Antibody Fv designs against a GYD family protein

The antibody covered a face of the GYD family protein formed by two helices, bordered by short loops, a bit of strand and the amino terminus. Alanines and a phenylalanine made up a nonpolar middle, with charged side chains around it. All structures and outcomes here were computed predictions, and none was tested by experiment.

Target sequence: MAKYVVLLNWTEQGVRNVKDTVKRAAAARHAFEAFGVRMTDISWTLGQYDVVATLEAPDDEAATRAGLALGMQGNVRSTTLRAFTEKEMSAIISSLP

Starting Fv: VH: QVQLVQSGAEVKKPGESVKVSCKASGYTFSSGNIHWVRQAPGQGLEWMGWIFPYDGKTQYNEKFKGRVTITADKSTSTAYMELSSLRSEDTAVYYCARIALFFDYWGQGTTVTVSS VL: DIQMTQSPSSLSASVGDRVTITCKASQNIEGFLAWYQQKPGKAPKLLISSFNILQSGVPSRFSGSGSGTDFTLTISSLQPEDFATYFCQQLGSKSWTFGQGTKVEIK

Here is the predicted structure of the unmutated complex.
């Protein structure tokens, strides 16, 4: 499973209907889990981003499909980062000359 | 190409169990959930559950009240659905499927007939 | 469980007709809805995901719309190959549920 950090901003529609945000997140978590994408953490944040979530997915395609499914709902705009765990980064570092 | 091939038809008596196999090929078996869906004759579709072969996590339809067990064997790329304490209303076609947000692949279906 | 109610349960229409099938969820499913086509003796086939996204190879005469709890599948100009049963399905909860199906017959 690969780790992803998803940075989210409300669209105009998403902020107009912000009272639904917790329910929207719960529905997304359930839908993604049925396709092998786990939302391991979510926070509603102050600052440049409105929501930050952590996903685990089997590959980039699965993570991308999850992000597109959210975006197509029209409530958020996402930027997805492929994240490396400490163990993964250690392995990458050990392969450097 | 992705392919799901199921075990053959089964005839069972009430109270027995059935175990249907689903052999997957054409993709990384551990990376996608396998769903089980059944359809009684002339009826609609009924979701039974899924397994994520990567870690064996499952989710079941509570309607079956613990009668269904879904397993996966990564070494053979095969998922299994076992339904116990069979009743006549369990007579159906049982499908395995790899269902995702933007694609689906279905097995050919396995007919299970429960009759006394 | 989230119940999915389809209407009508069956319909007959002529080639070229506009056909509309509706699906109502008992709770808000946030657009996590799919439509499937099933022909006799065959497994279901995904037509539309995320309530309005056509799958590859699905003719443009098929469309989906809706929001929250109320969703619609439309066939703009019915063709002979569209004879089938259509199912909606919600994916917005831990337990998936299907509508009871709508059988479409060509006159």
């Amino acid at each position: 499973m690969a780790k992803y950090v998803v940075l989210l901003n409300w669209t105009e529609q998403g902020v107009r209907n912000v009272k639904d945000t917790v329910k929207r997140a719960a529905a997304a978590r359930h839908a993604f889990e049925a396709f092998g994408v786990r939302m391991t953490d979510i926070s509603w944040t102050l600052g440049q981003y409105d929501v930050v979530a952590t996903l685990e997915a089997p590959d980039d395609e699965a993570a991308t499909r999850a992000g597109l499914a959210l975006g197509m709902q029209g409530n958020v705009r996402s930027t997805t980062l492929r994240a490396f765990t400490e163990k993964e980064m250690s392995a990458i570092i050990s392969s450097l000359p | 190409q992705v392919q799901l091939v199921q075990s053959g038809a089964e005839v069972k008596k009430p109270g027995e169990s059935v175990k249907v196999s689903c052999k997957a090929s054409g993709y990384t078996f551990s990376s996608g959930n396998i769903h089980w869906v059944r359809q009684a004759p002339g009826q609609g579709l009924e979701w039974m559950g899924w397994i994520f072969p990567y870690d064996g996590k499952t989710q079941y339809n509570e309607k079956f009240k613990g009668r269904v067990t879904i397993t996966a064997d990564k070494s053979t790329s095969t998922a299994y659905m076992e339904l116990s304490s069979l009743r006549s209303e369990d007579t159906a076609v049982y499908y395995c499927a790899r269902i995702a947000l933007f694609f689906d692949y279905w097995g050919q279906g396995t007919t299970v007939t429960v009759s006394s | 469980d989230i119940q999915m109610t389809q209407s009508p349960s069956s319909l007959s229409a002529s080639v070229g007709d506009r056909v509309t099938i509706t699906c109502k969820a008992s709770q808000n499913i946030e657009g996590f809805l799919a439509w499937y086509q099933q022909k006799p003796g065959k497994a279901p086939k995904l037509l539309i995901s995320s309530f309005n996204i056509l799958q590859s190879g699905v003719p443009s005469r098929f469309s989906g719309s809706g929001s929250g709890t109320d969703f619609t599948l439309t066939i703009s100009s019915l063709q002979p190959e569209d004879f089938a049963t259509y199912f909606c399905q919600q994916l917005g909860s831990k337990s998936w549920t299907f509508g009871q199906g709508t059988k479409v017959e060509i006159k």

H: and L: mark the binder's heavy and light chains, each numbered sequentially. Residues without a prefix belong to the target.

1. The first design combined H:Phe52Ile in CDR-H2 with H:Ala100Ile in CDR-H3. The phenylalanine had rested on Met1 and Gly36, and the alanine on Phe35. Checked in silico, the pair looked like a downgrade from the start and was dropped. H:Ile52 reached only Gly36, H:Ile100 met Arg65 instead of Phe35, and other heavy-chain contacts with Pro58, Phe35 and Ala69 disappeared. The branched side chains may have fitted poorly, though neither swap could be blamed alone.

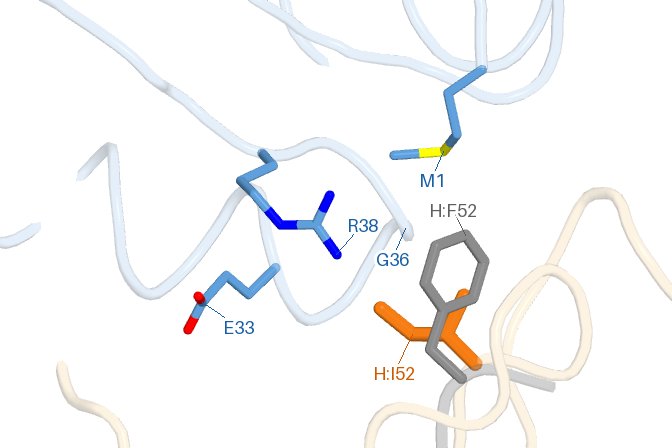
H:Phe52Ile is shown with the old side chain gray, the new one orange, and target Met1, Glu33, Gly36 and Arg38 blue. Throughout, dashed lines are the polar contacts of just the one model drawn; the discussion ignores those that don't recur across predictions.

2. H:Phe103Gln replaced a CDR-H3 ring that had lain against Arg65. In predicted binding, this design was inferior to the start, which remained the best design so far. The glutamine could not be placed reliably. A flat aromatic face probably suited the arginine better than a flexible amide did.

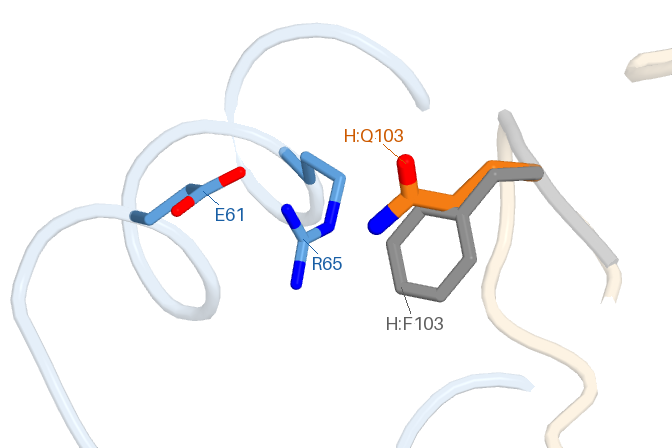
H:Phe103Gln is shown near target Glu61 and Arg65.

3. H:Asn33Leu in CDR-H1 came with L:Phe32Leu in CDR-L1. The asparagine had hydrogen-bonded to the backbone of Glu33, Ala34 and Gly36 and touched Ala34 and Phe35, while the phenylalanine had covered Ala27, Ala28 and Ala31. With both swaps included, the binder was expected to fall far short of the best design so far, and they were discarded. Neither leucine had a dependable position. A leucine side chain cannot form hydrogen bonds, a plausible cost that was inseparable here from the loss of the ring.

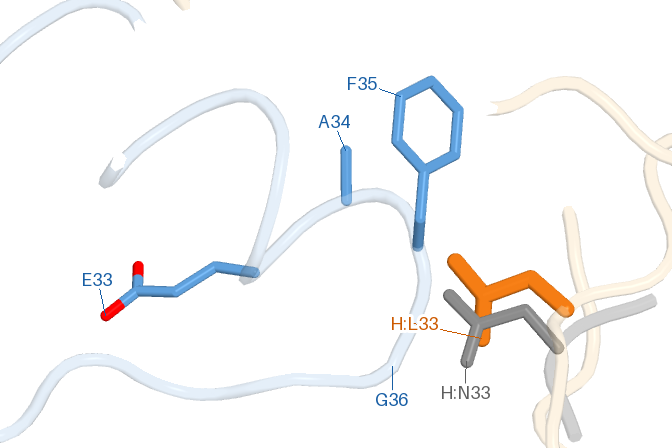
H:Asn33Leu is shown beside target Glu33, Ala34, Phe35 and Gly36.

4. L:Ser93Leu enlarged a CDR-L3 residue that had only grazed His30. Against the best design so far, it was predicted to give a much poorer binder and was not kept. The leucine's placement was uncertain, and the serine's faint contact did not explain so large a loss.

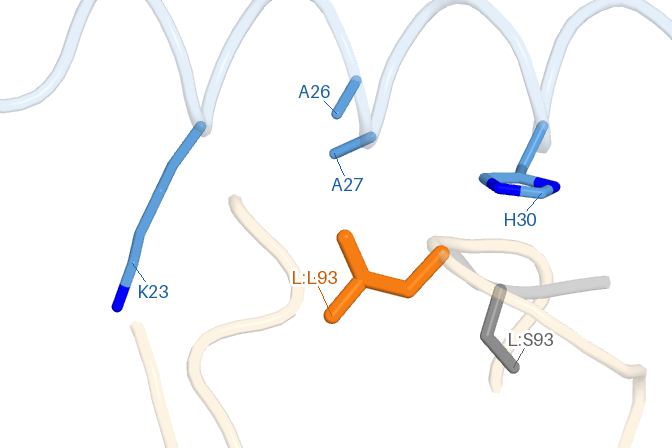
L:Ser93Leu is shown with target Lys23, Ala26, Ala27 and His30.

5. H:Leu101Gln changed a CDR-H3 residue that had sat against Phe35 and Ala69. Modelled binding after the swap improved, making this the best design so far. The glutamine kept both contacts and also reached Arg65. Its methylene groups could still cover nonpolar surface, while its polar tip likely suited the arginine's surroundings.

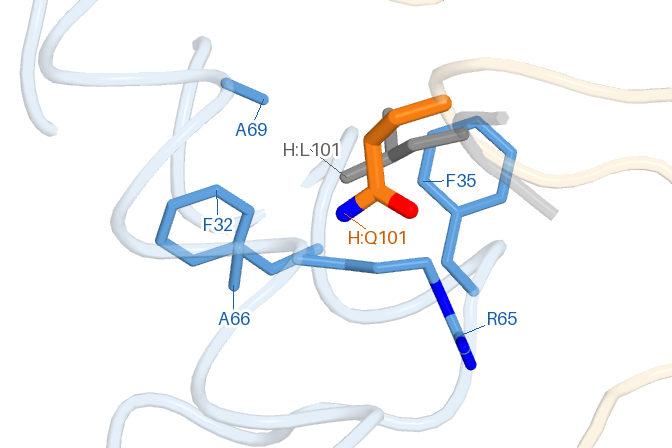
H:Leu101Gln is shown among target Phe32, Phe35, Arg65, Ala66 and Ala69.

6. H:Asn33Asp was paired with L:Phe32Pro. The asparagine had bonded to the backbone of Glu33, Ala34 and Gly36, and the phenylalanine had by now touched Gln73 as well as Ala27, Ala28 and Ala31. Versus the best design so far, computed binding was far weaker, and both swaps were dropped. Neither new residue settled into a clear position. Aspartate lacks asparagine's hydrogen-bond donor and may have repelled backbone carbonyls, while proline may have distorted CDR-L1. Either could have been responsible.

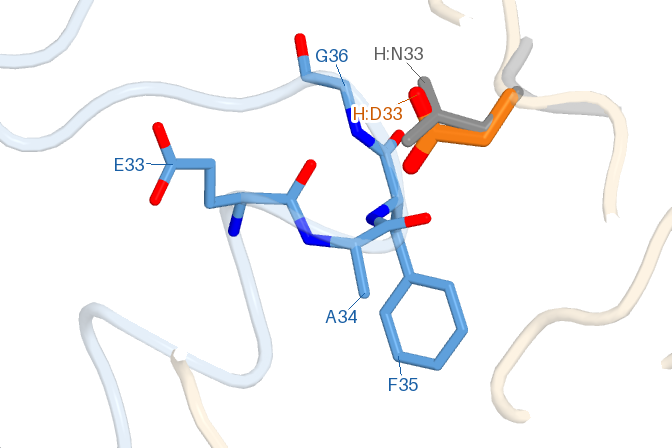
H:Asn33Asp is laid onto the earlier design's pose beside target Glu33, Ala34, Phe35 and Gly36.

7. H:Ser31Lys lengthened a CDR-H1 residue that had touched Pro58. On computational checking it looked like an upgrade over the best design so far, and it was carried forward. The lysine stayed against Pro58 and formed a salt bridge with Asp59. Bringing a positive charge within reach of this acidic loop residue was the likely benefit.

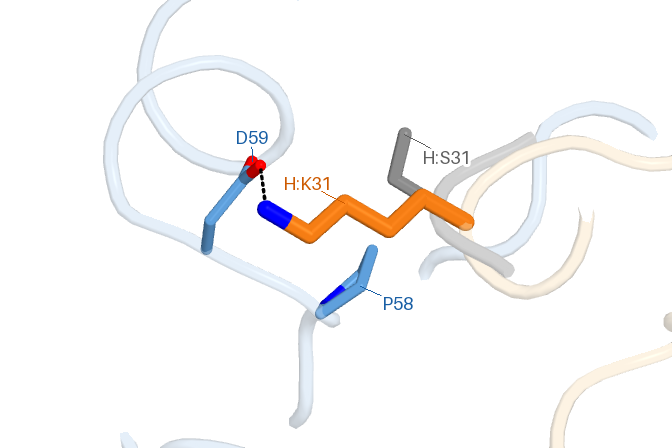
H:Ser31Lys is shown next to target Pro58 and Asp59.

8. H:Asn33Leu was tried alone, replacing the amide that had bonded to the backbone of Glu33, Ala34 and Gly36 and leaned on Ala34. In terms of predicted binding, it left the binder far inferior to the best design so far and was set aside. The leucine again had no reliable position. This swap was thus enough for a large loss, probably because similar size could not substitute for hydrogen bonding.

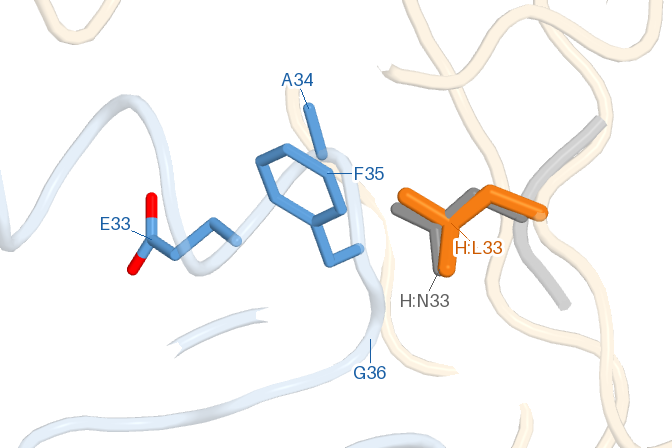
H:Asn33Leu is shown with the target stretch from Glu33 to Gly36.

9. H:Asn33Tyr put a phenol ring in place of the same amide, which had engaged the backbone of Glu33, Ala34 and Gly36. With tyrosine included, the binder was expected to underperform the best design so far by a wide margin, so asparagine stayed. The ring's position was unresolved. Tyrosine can hydrogen-bond, but it was probably too long and bulky to reproduce the amide's geometry.

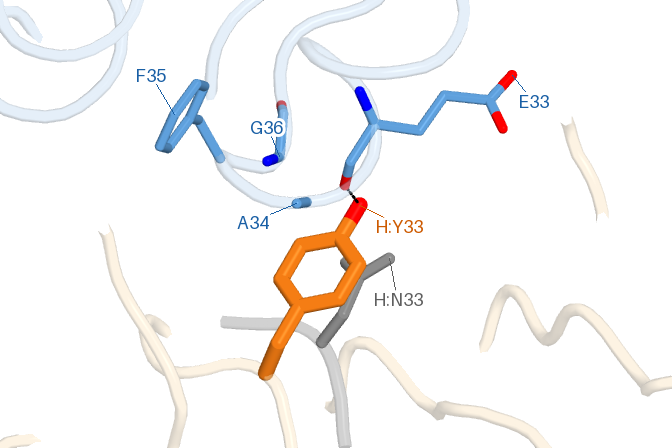
H:Asn33Tyr is shown near target Glu33, Ala34, Phe35 and Gly36.

10. H:Phe103Ser put a small polar residue where the ring had met Arg65. Against the best design so far, the swap was predicted to leave a much poorer binder and was discarded. The serine made no lasting target contact. L:Gly31 gained a backbone hydrogen bond to Gln73, but H:His35 lost its packing with Ala34 and L:Glu30 with Ala27. Together with the glutamine result, this suggested that the position needed a large nonpolar or aromatic face.

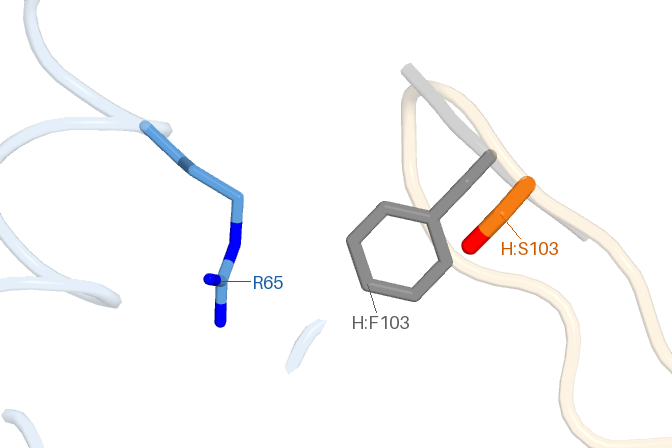
H:Phe103Ser is shown beside target Arg65.

11. L:Gly31Phe in CDR-L1 accompanied L:Gly92Ala in CDR-L3. The first glycine had just brushed Gln73, and the second Ala27 and His30. Predicted binding after these swaps improved, and both joined the best design so far. L:Phe31 lay against Arg24 and Gln73, and Gln73 also gained a backbone hydrogen bond from L:Ser50 and packing from L:Phe51. L:Ala92 remained marginal, and L:Glu30 lost contact with Ala27. Fuller coverage around Gln73 may have helped, but neither swap was tested alone.

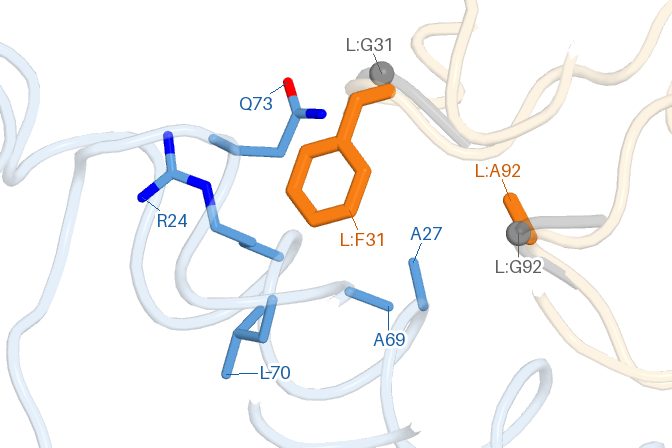
L:Gly31Phe and L:Gly92Ala are shown with target Arg24, Ala27, Ala69, Leu70 and Gln73.

12. H:Lys57Arg in CDR-H2 was combined with L:Glu30Phe in CDR-L1. The lysine had formed a salt bridge with Glu33 near the like-charged Arg38, and the glutamate had paired with Arg24 near the like-charged Asp20. Versus the best design so far, modelled binding was stronger, and both swaps were kept. H:Arg57 retained the bridge and touched Arg38 despite their shared charge, while L:Phe30 spread over Asp20, Lys23, Arg24 and Ala27. H:Lys31 added packing with Asp59 and H:Asn33 with Phe35, but H:Asp55 lost its bridge to Arg38. Broader packing and less repulsion near Asp20 may together have outweighed the lost salt bridges.

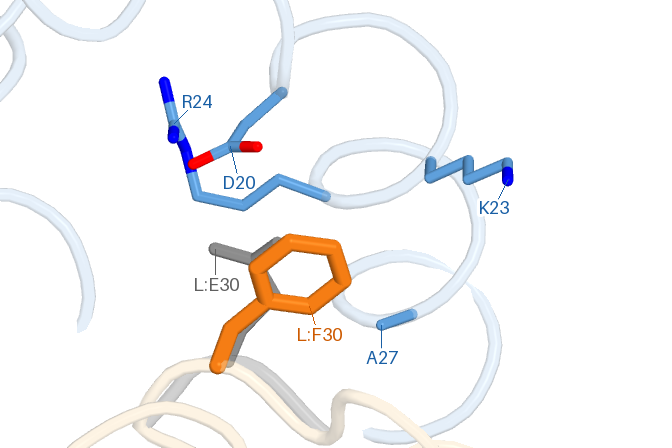
L:Glu30Phe is shown with target Asp20, Lys23, Arg24 and Ala27.

13. H:Phe102Leu in CDR-H3 came with L:Lys94Thr in CDR-L3. The phenylalanine had contacted Arg65 and Ala69, and the lysine His30. Checked in silico, the design looked like a step down from the best design so far and was dropped. The threonine still touched His30, but the leucine reached only Arg65, and H:Gln101 lost its own contact with that arginine. Thinner CDR-H3 packing was a possible cause, although the threonine could also have contributed.

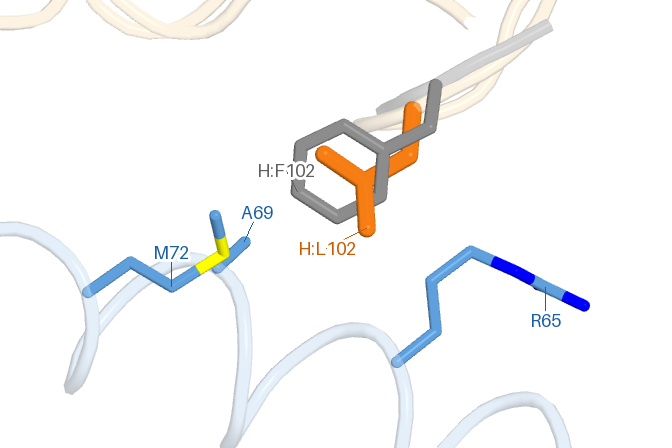
H:Phe102Leu is shown near target Arg65, Ala69 and Met72.

14. H:Ala100Tyr was paired with L:Phe32Trp. The alanine had only skimmed Phe35 and Arg65, while the phenylalanine had covered Ala27, Ala28 and Ala31. For binding the target, the pair was computed to be inferior to the best design so far and was not retained. The tyrosine pressed on Phe35 and Arg65 and hydrogen-bonded to the Phe35 backbone. The tryptophan kept the alanine contacts and added the target's Phe32. However, packing was lost between H:Lys31 and Asp59, H:Asn33 and Phe35, and H:Gln101 and Arg65, so the extra bulk may have displaced other parts of the interface.

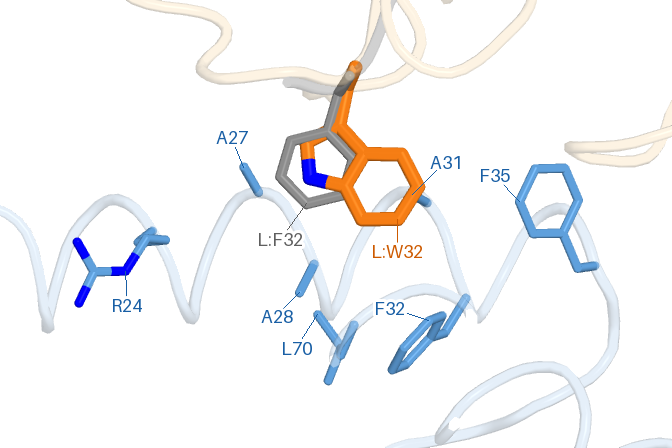
L:Phe32Trp is shown among target Arg24, Ala27, Ala28, Ala31, Phe32, Phe35 and Leu70.

15. H:Tyr54Trp changed a CDR-H2 residue that had touched Met1 and hydrogen-bonded to its backbone. With this swap included, the binder was expected to track the best design so far closely, and tyrosine stayed. The tryptophan lost the hydrogen bond but touched Pro58 as well as Met1, apparently an even trade.

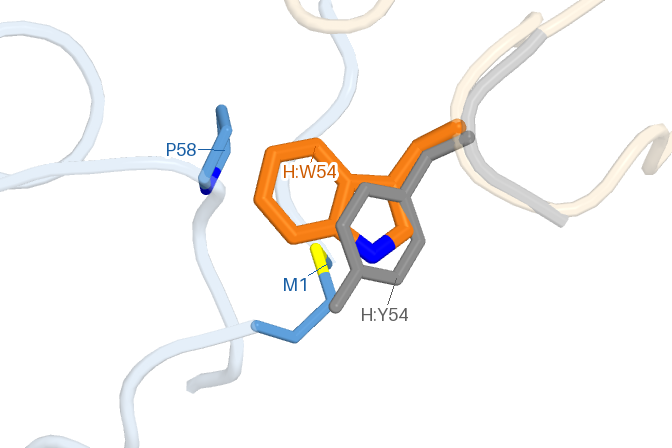
H:Tyr54Trp is shown beside target Met1 and Pro58.

Design 12 was the best overall, carrying H:Ser31Lys, H:Lys57Arg, H:Leu101Gln, L:Glu30Phe, L:Gly31Phe and L:Gly92Ala. It was predicted to bind far better than the start, with a confidently modelled interface.

Final Fv: VH: QVQLVQSGAEVKKPGESVKVSCKASGYTFSKGNIHWVRQAPGQGLEWMGWIFPYDGRTQYNEKFKGRVTITADKSTSTAYMELSSLRSEDTAVYYCARIAQFFDYWGQGTTVTVSS VL: DIQMTQSPSSLSASVGDRVTITCKASQNIFFFLAWYQQKPGKAPKLLISSFNILQSGVPSRFSGSGSGTDFTLTISSLQPEDFATYFCQQLASKSWTFGQGTKVEIK

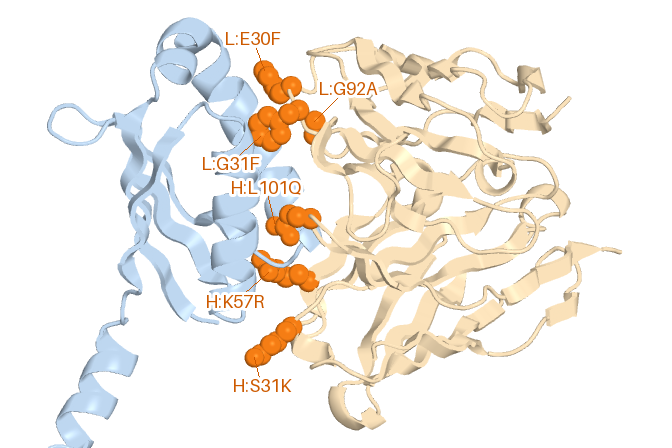
The final complex is shown with the target pale blue, the binder pale orange, and side chains that differ from the start as orange spheres.

The predictions favored a binder that met the target backbone at Glu33, Ala34 and Gly36 with the small, neutral amide of H:Asn33. H:His35, H:Trp50 and L:Trp96 surrounded Ala34 but were never varied. Around Arg65 and Ala69, the preferred combination was polar H:Gln101 with aromatic H:Phe102 and H:Phe103, and near Asp59 it was the long, positive H:Lys31. Phenylalanines at L:30, L:31 and L:32 covered the helix from Asp20 to Ala31, and a positive residue at H:57 faced Glu33, though support for these and for H:Phe102 came only from paired swaps. Either tyrosine or tryptophan served at H:54. The predictions argued against replacing H:Asn33, putting smaller polar residues at H:103, or placing leucine at L:93. Less certainly, they also disfavored enlarging H:Ala100 or altering H:Phe52 or L:Phe32.